Q: The target is a PIN domain-containing protein from Cyanobacteriota: MTRLILDTDHVSLILRGDQRLKAQVNQHPEACTTVITIQEIFNGWITRINQAKPIDDFVELYSRFTTTIDYLKQTEILNFDRAADQCFRSLLQQNPSLRKARLQRDMRIAAIALSQDATIVTRNQRDFGQVPGLKLVDWSS

The starting design is an 87-residue minibinder: EEEVIASVETKDWNVLMDALAEALEKIAKELGLPSELAYDYKKQLQEQYDIIKVELVGDKVIIEDKDGNRIIITQEKILDFYKIMLQ

Computed backbone of the complex, before any changes:
Amino acid sequence: MTRLILDTDHVSLILRGDQRLKAQVNQHPEACTTVITIQEIFNGWITRINQAKPIDDFVELYSRFTTTIDYLKQTEILNFDRAADQCFRSLLQQNPSLRKARLQRDMRIAAIALSQDATIVTRNQRDFGQVPGLKLVDWSS
Amino acid sequence: EEEVIASVETKDWNVLMDALAEALEKIAKELGLPSELAYDYKKQLQEQYDIIKVELVGDKVIIEDKDGNRIIITQEKILDFYKIMLQ
């Protein structure tokens, strides 16, 4: 069964309460995400917490962070392993336009997908569509 | 503050995200910050909000989500994000 890798945008939609998408993902036991997506979600939470002011409701803020962590723990998370790293290095060597600093996290997600012959579930056709041989689908609409 | 420099409202998510990146990059450049910071902040914002509209008004980026909320991204917020990313 071919893996389906949820990009950060899809995981975020589920975390914000998109019930249609959550139901669709739940029908796919091959669905997973990556440690890169975990990194991106945690970066957002670190920023959100550090920017909170004393007047803000920290109990609610940390409660929402806890809920996010609980959801992510229920999801299979693919690591950036040596096979992914080799795919990543080959991808950038063969495609210099993908070496842009802003693309590097997405290219690591792409490399994980290529190493597993997986399909990425994403709204970001613009960036992922530049990766040769990468399978994409958009479940956000 | 009063001048709308750019305004994009569309169902094409990639066009909308390009507009957001472009607006944040302009402000980051004015602040002397790296362009990859603007992209990183865009990724945080697209995670947090169901964005339907992006405006660049003066030195502020204004986003509107599907519930009608307006979120104002000031230079201070962009600088604060940069400080966090340097850790």

What is the site like?

A: It is mostly helical and polar, with target arginines 16, 48, 102, 105, 123 and 126 alongside acidic Asp9, Glu40 and Asp106. The structures are modelled, and every effect on binding is computed rather than measured.

Q: What does the first trial do to the binder, with tyrosine in place of Trp13 and glutamate in place of Gln46?

A: Trp13, in helix 1, rests against target Arg123 and Asn124; Gln46, in helix 2, grazes target Arg16. The pair is predicted to impair binding relative to the template, meaning the best design so far. No reliable pose emerges to explain why.

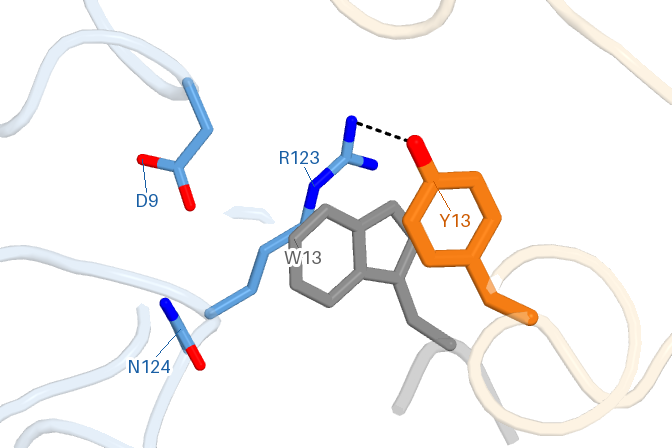
Tyrosine (orange) in place of Trp13 (gray), with target Asp9, Arg123 and Asn124 (blue). These views use one predicted model apiece and draw its polar contacts as dashes; the text follows the consensus of the predictions, so the two can differ.

Q: And arginine in place of Glu36, with glycine in place of Lys77?

A: Glu36, in helix 2, touches target Ala101; Lys77, in helix 3, hydrogen-bonds through its backbone to target Gln51. These mutations are predicted to impair binding. The pose is uncertain, but added positive charge or a glycine-loosened helix could be responsible.

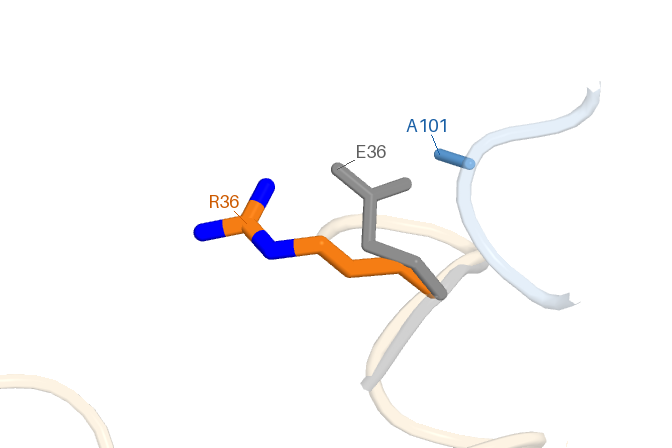
Arginine in place of Glu36, overlaid on the template's pose, with target Ala101.

Q: What about phenylalanine in place of Met85?

A: Met85, in helix 3, has no lasting target contact. This mutation is predicted to improve binding greatly, and it joins the template. The ring lies against target Asn43, probably offering a broader, firmer surface than methionine. Elsewhere, binder Tyr41 gains a hydrogen bond to target Gln51, while those to target Arg123 and Asp106 disappear.

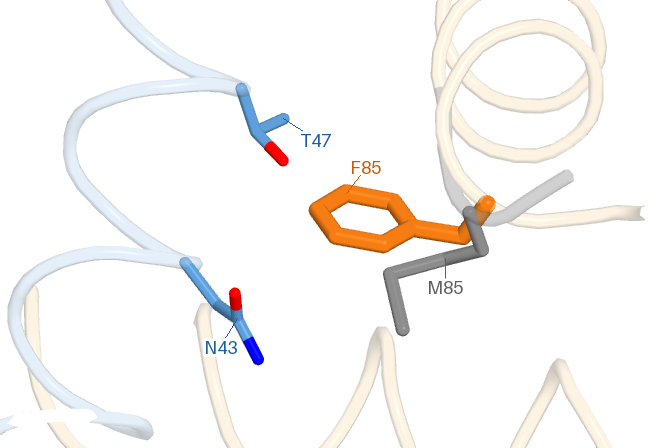
Phenylalanine in place of Met85, with target Asn43 and Thr47.

Q: Next, aspartate in place of Glu47 and lysine in place of Phe85?

A: Glu47, in helix 2, touches target Thr8 and Asp9 and hydrogen-bonds to Ser12 and, through its backbone, Arg16. Phe85 meets target Asn43. The prediction is impaired binding. Asp47 keeps only the backbone bond and sits near target Glu40, while Lys85 skims the surface. Charge repulsion and lost packing may both contribute.

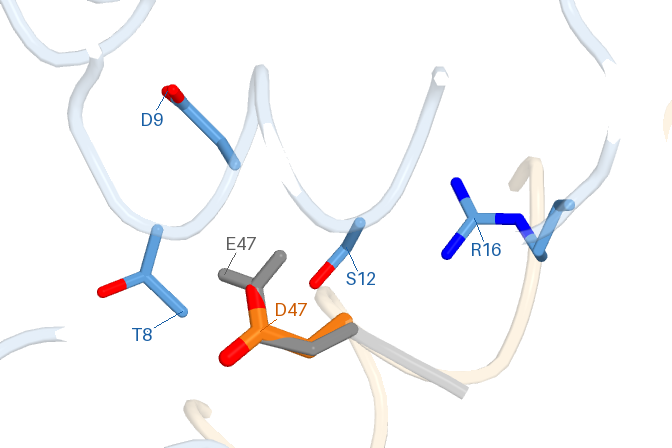
Aspartate in place of Glu47, with target Thr8, Asp9, Ser12 and Arg16.

Q: How does asparagine in place of Ser35 fare?

A: Ser35, in helix 2, makes no consistent target contact. The mutation is predicted to impair binding. Asn35 makes none either, so contacts leave this unexplained.

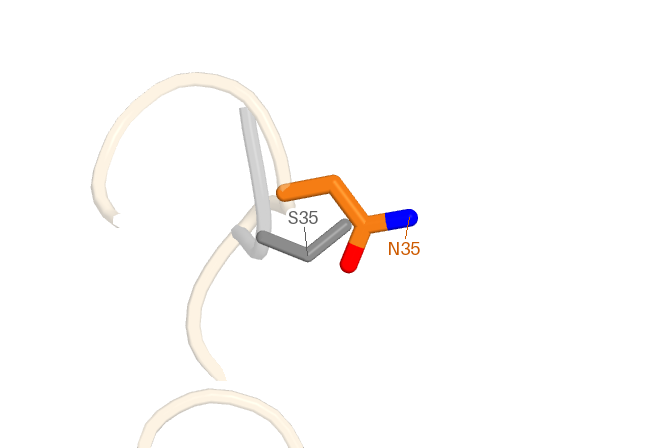
Asparagine in place of Ser35, with no target residue close enough to show.

Q: And phenylalanine in place of Glu47, with asparagine in place of Asp80?

A: Glu47 lies against target Thr8, Asp9 and Ser12; Asp80, in helix 3, brushes target Gln51. Together they are predicted to improve binding greatly, and both are carried forward. Phe47 covers target Thr8, Asp9 and Glu40, keeping the backbone bond, and Asn80 settles against target Gln51. An uncharged ring plausibly suits that acidic patch, though this trial isolates neither mutation.

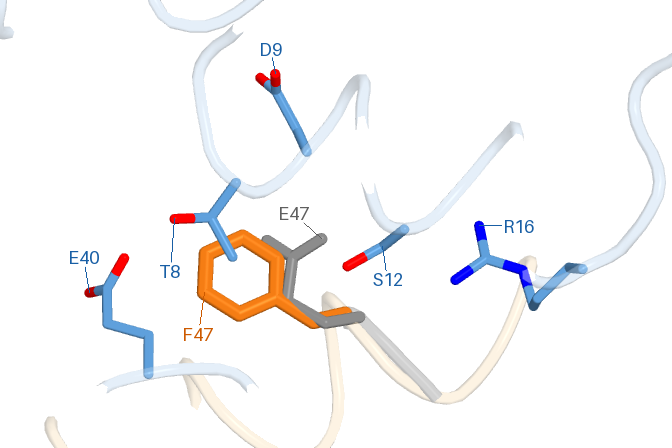
Phenylalanine in place of Glu47, with target Thr8, Asp9, Ser12, Arg16 and Glu40.

Q: What of tryptophan in place of Asn14 and histidine in place of Gln44?

A: Asn14, in helix 1, touches target Arg126. Gln44, in helix 2, contacts target Gly44 and hydrogen-bonds to Thr47 and the Asn43 backbone. This combination is predicted to impair binding severely. The pose changes: Trp14 meets target Asp9, His10, Leu13, Arg123 and Ser140, and His44 lacks the backbone bond. Tryptophan's bulk may not fit the earlier arrangement.

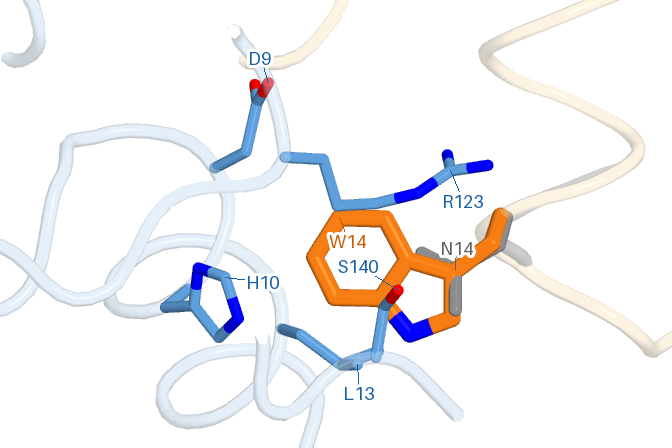
Tryptophan in place of Asn14, with the template overlaid on the new pose, beside target Asp9, His10, Leu13, Arg123 and Ser140.

Q: And threonine in place of Asp18?

A: Asp18, in helix 1, forms a salt bridge with target Arg126. This single mutation is predicted to impair binding sharply. No dependable pose results, but losing the charge pair is a likely cause.

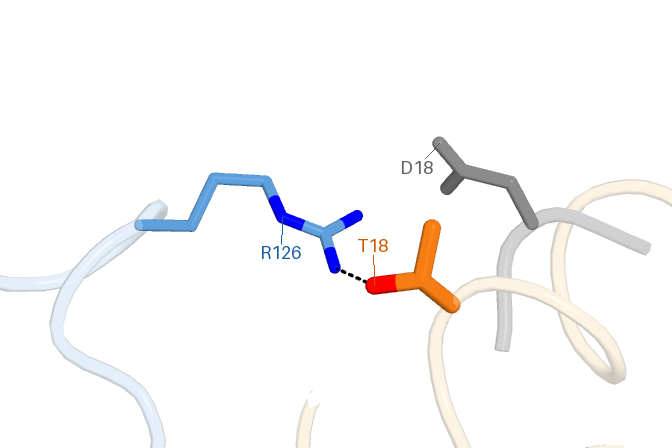
Threonine in place of Asp18, with target Arg126.

Q: How about lysine in place of Tyr41 and glutamine in place of Glu76?

A: Tyr41, in helix 2, hydrogen-bonds to target Gln51; Glu76, in helix 3, just reaches target Lys53. Predicted binding is greatly impaired, with the pose unresolved. Both mutations make the binder more positive, perhaps a liability at this arginine-rich site.

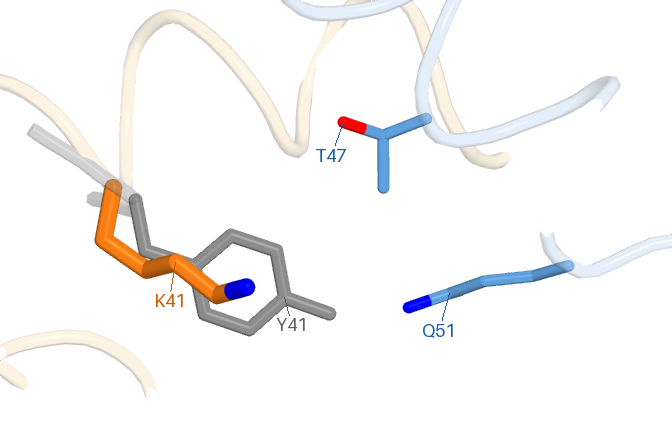
Lysine in place of Tyr41, with target Thr47 and Gln51.

Q: What follows from serine in place of Asp18 and glutamate in place of Asp50?

A: Asp18 pairs with target Arg126, and Asp50, in a loop, with target Arg16. The mutations are predicted to impair binding heavily. Both salt bridges fade to glancing contacts. Since glutamate keeps the charge, geometry may also matter at position 50.

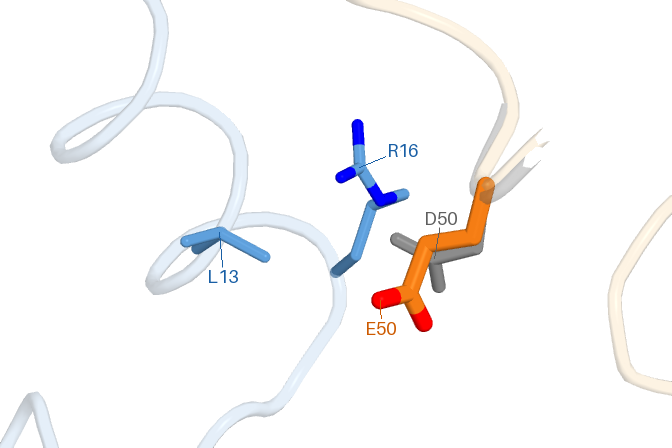
Glutamate in place of Asp50, with target Leu13 and Arg16.

Q: And glutamate in place of Phe47, with methionine in place of Phe85?

A: Phe47 covers target Thr8, Asp9 and Glu40, and Phe85 target Asn43. Reverting both is predicted to impair binding greatly. Their contacts with Glu40 and Asn43 vanish. Binder Asn80 remains, so it apparently cannot sustain the gains alone.

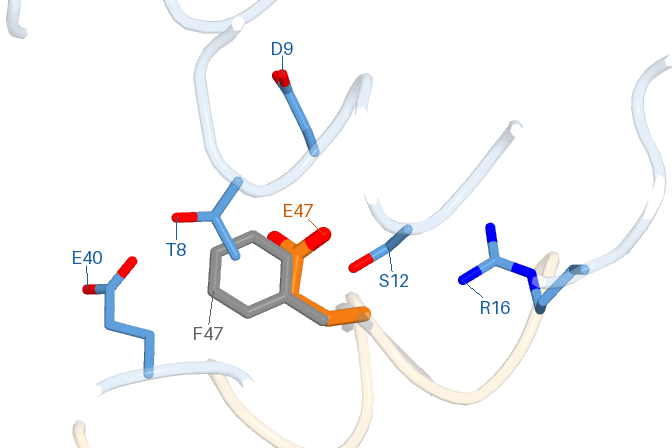
Glutamate in place of Phe47, with target Thr8, Asp9, Ser12, Arg16 and Glu40.

Q: What about leucine in place of Asn14 and arginine in place of Lys77?

A: Asn14 touches target Arg126; Lys77 rests against and hydrogen-bonds to target Gln51. A large impairment of binding is predicted. In an altered pose, Leu14 meets target Leu13, Arg123 and Ser140, and Arg77 hardly reaches target Gln51. Again, a larger hydrophobic residue at 14 may redirect the binder.

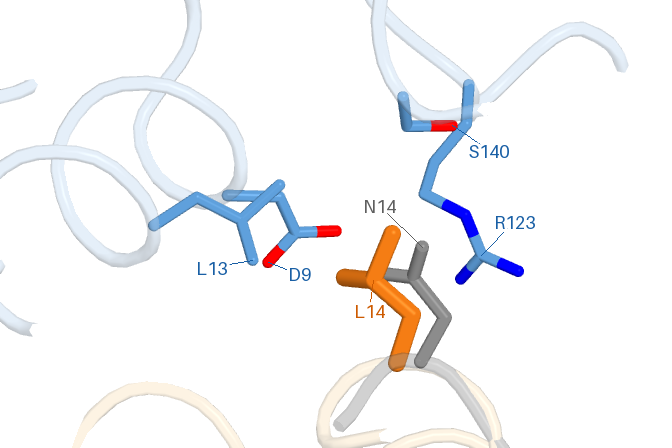
Leucine in place of Asn14, with the template overlaid on the new pose, beside target Asp9, Leu13, Arg123 and Ser140.

Q: And aspartate in place of Gln48, also with arginine in place of Lys77?

A: Gln48, in helix 2, leans on target Arg48, and Lys77 on target Gln51. This pair is predicted to impair binding strongly. Asp48 gains a salt bridge to target Arg48, but binder Tyr41's hydrogen bond and Asn80's packing with target Gln51 are lost, possibly outweighing it.

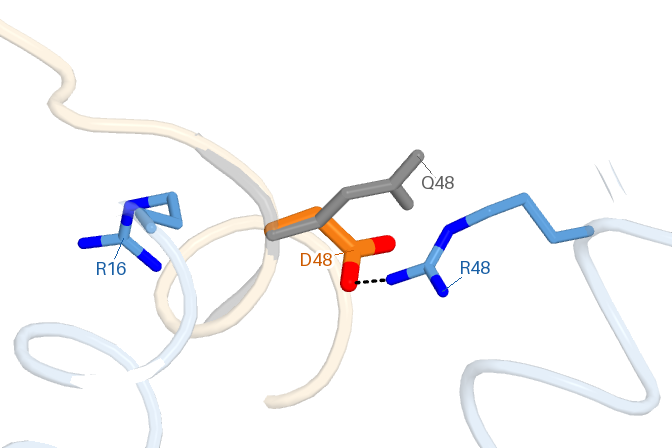
Aspartate in place of Gln48, with target Arg16 and Arg48.

Q: How does tryptophan in place of Phe47 compare?

A: Phe47 sits against target Thr8, Asp9 and Glu40. Predicted binding is essentially unchanged, so the template keeps phenylalanine. Trp47 retains those contacts and adds target Ser12, suggesting room for a larger ring without clear benefit.

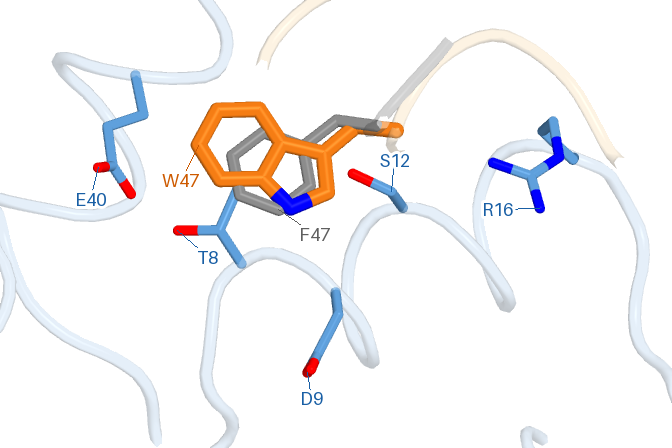
Tryptophan in place of Phe47, with target Thr8, Asp9, Ser12, Arg16 and Glu40.

Q: And lysine in place of Tyr49?

A: Tyr49, in a loop, lightly contacts target Arg16. The mutation is predicted to impair binding severely, leaving no trustworthy pose. So slight a contact explains little; lysine might repel the arginine or unsettle the loop.

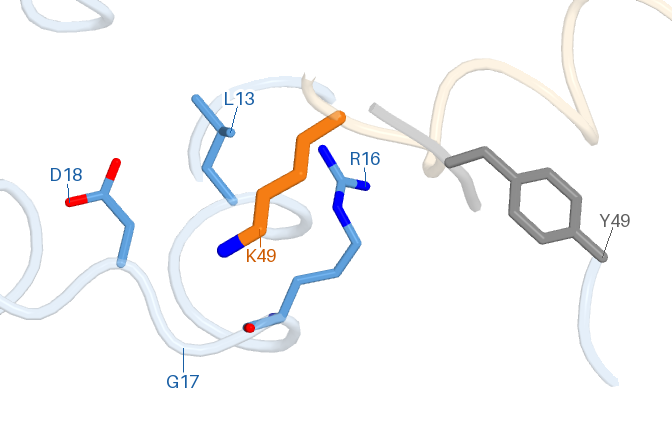
Lysine in place of Tyr49, overlaid on the template's pose, with target Leu13, Arg16, Gly17 and Asp18.

Q: What about methionine in place of Gln44 and serine in place of Asp50?

A: Gln44 hydrogen-bonds to target Asn43 and Thr47; Asp50 pairs with target Arg16. Binding is predicted to be greatly impaired. Met44 touches target Gly44 and Thr47 without hydrogen bonds, and Ser50 trades the salt bridge for a hydrogen bond. New helix 3 contacts seemingly cannot compensate.

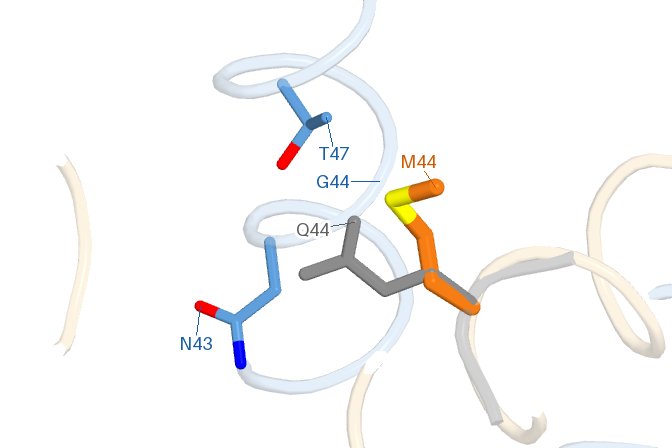
Methionine in place of Gln44, with target Asn43, Gly44 and Thr47.

Q: Which design is best overall?

A: The one carrying Phe47, Asn80 and Phe85, predicted to bind far better than the start: EEEVIASVETKDWNVLMDALAEALEKIAKELGLPSELAYDYKKQLQFQYDIIKVELVGDKVIIEDKDGNRIIITQEKILNFYKIFLQ

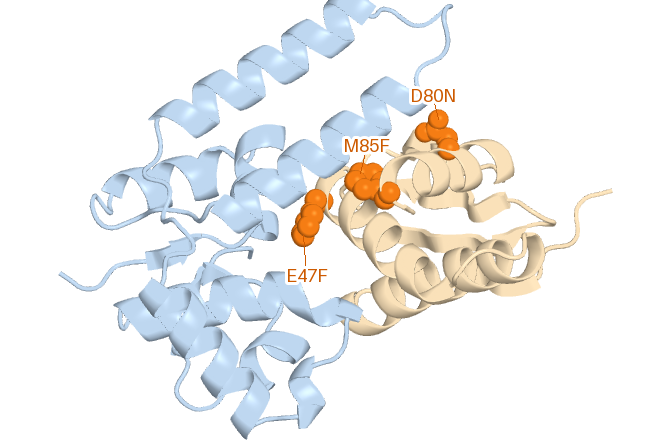
The final complex, with the target pale blue, the binder pale orange and side chains that differ from the start as orange spheres.

Q: What does this target want from a binder?

A: The predictions favor an aromatic ring at binder position 47, over target Thr8, Asp9 and Glu40, and phenylalanine at 85, against target Asn43. They favor aspartates at 18 and 50 for target Arg126 and Arg16, glutamine's hydrogen bonds at 44, and Tyr41, Lys77 and Asn80 around target Gln51, though much of this rests on paired mutations. Binder Asp40 also pairs with target Arg105, and Lys43 with target Glu40 and Asp106, but neither is tested.

They also favor keeping binder Ser35 and Tyr49 despite their scant contact, and avoiding acids at 47, larger hydrophobic residues at 14 and added positive charge near the target's arginines.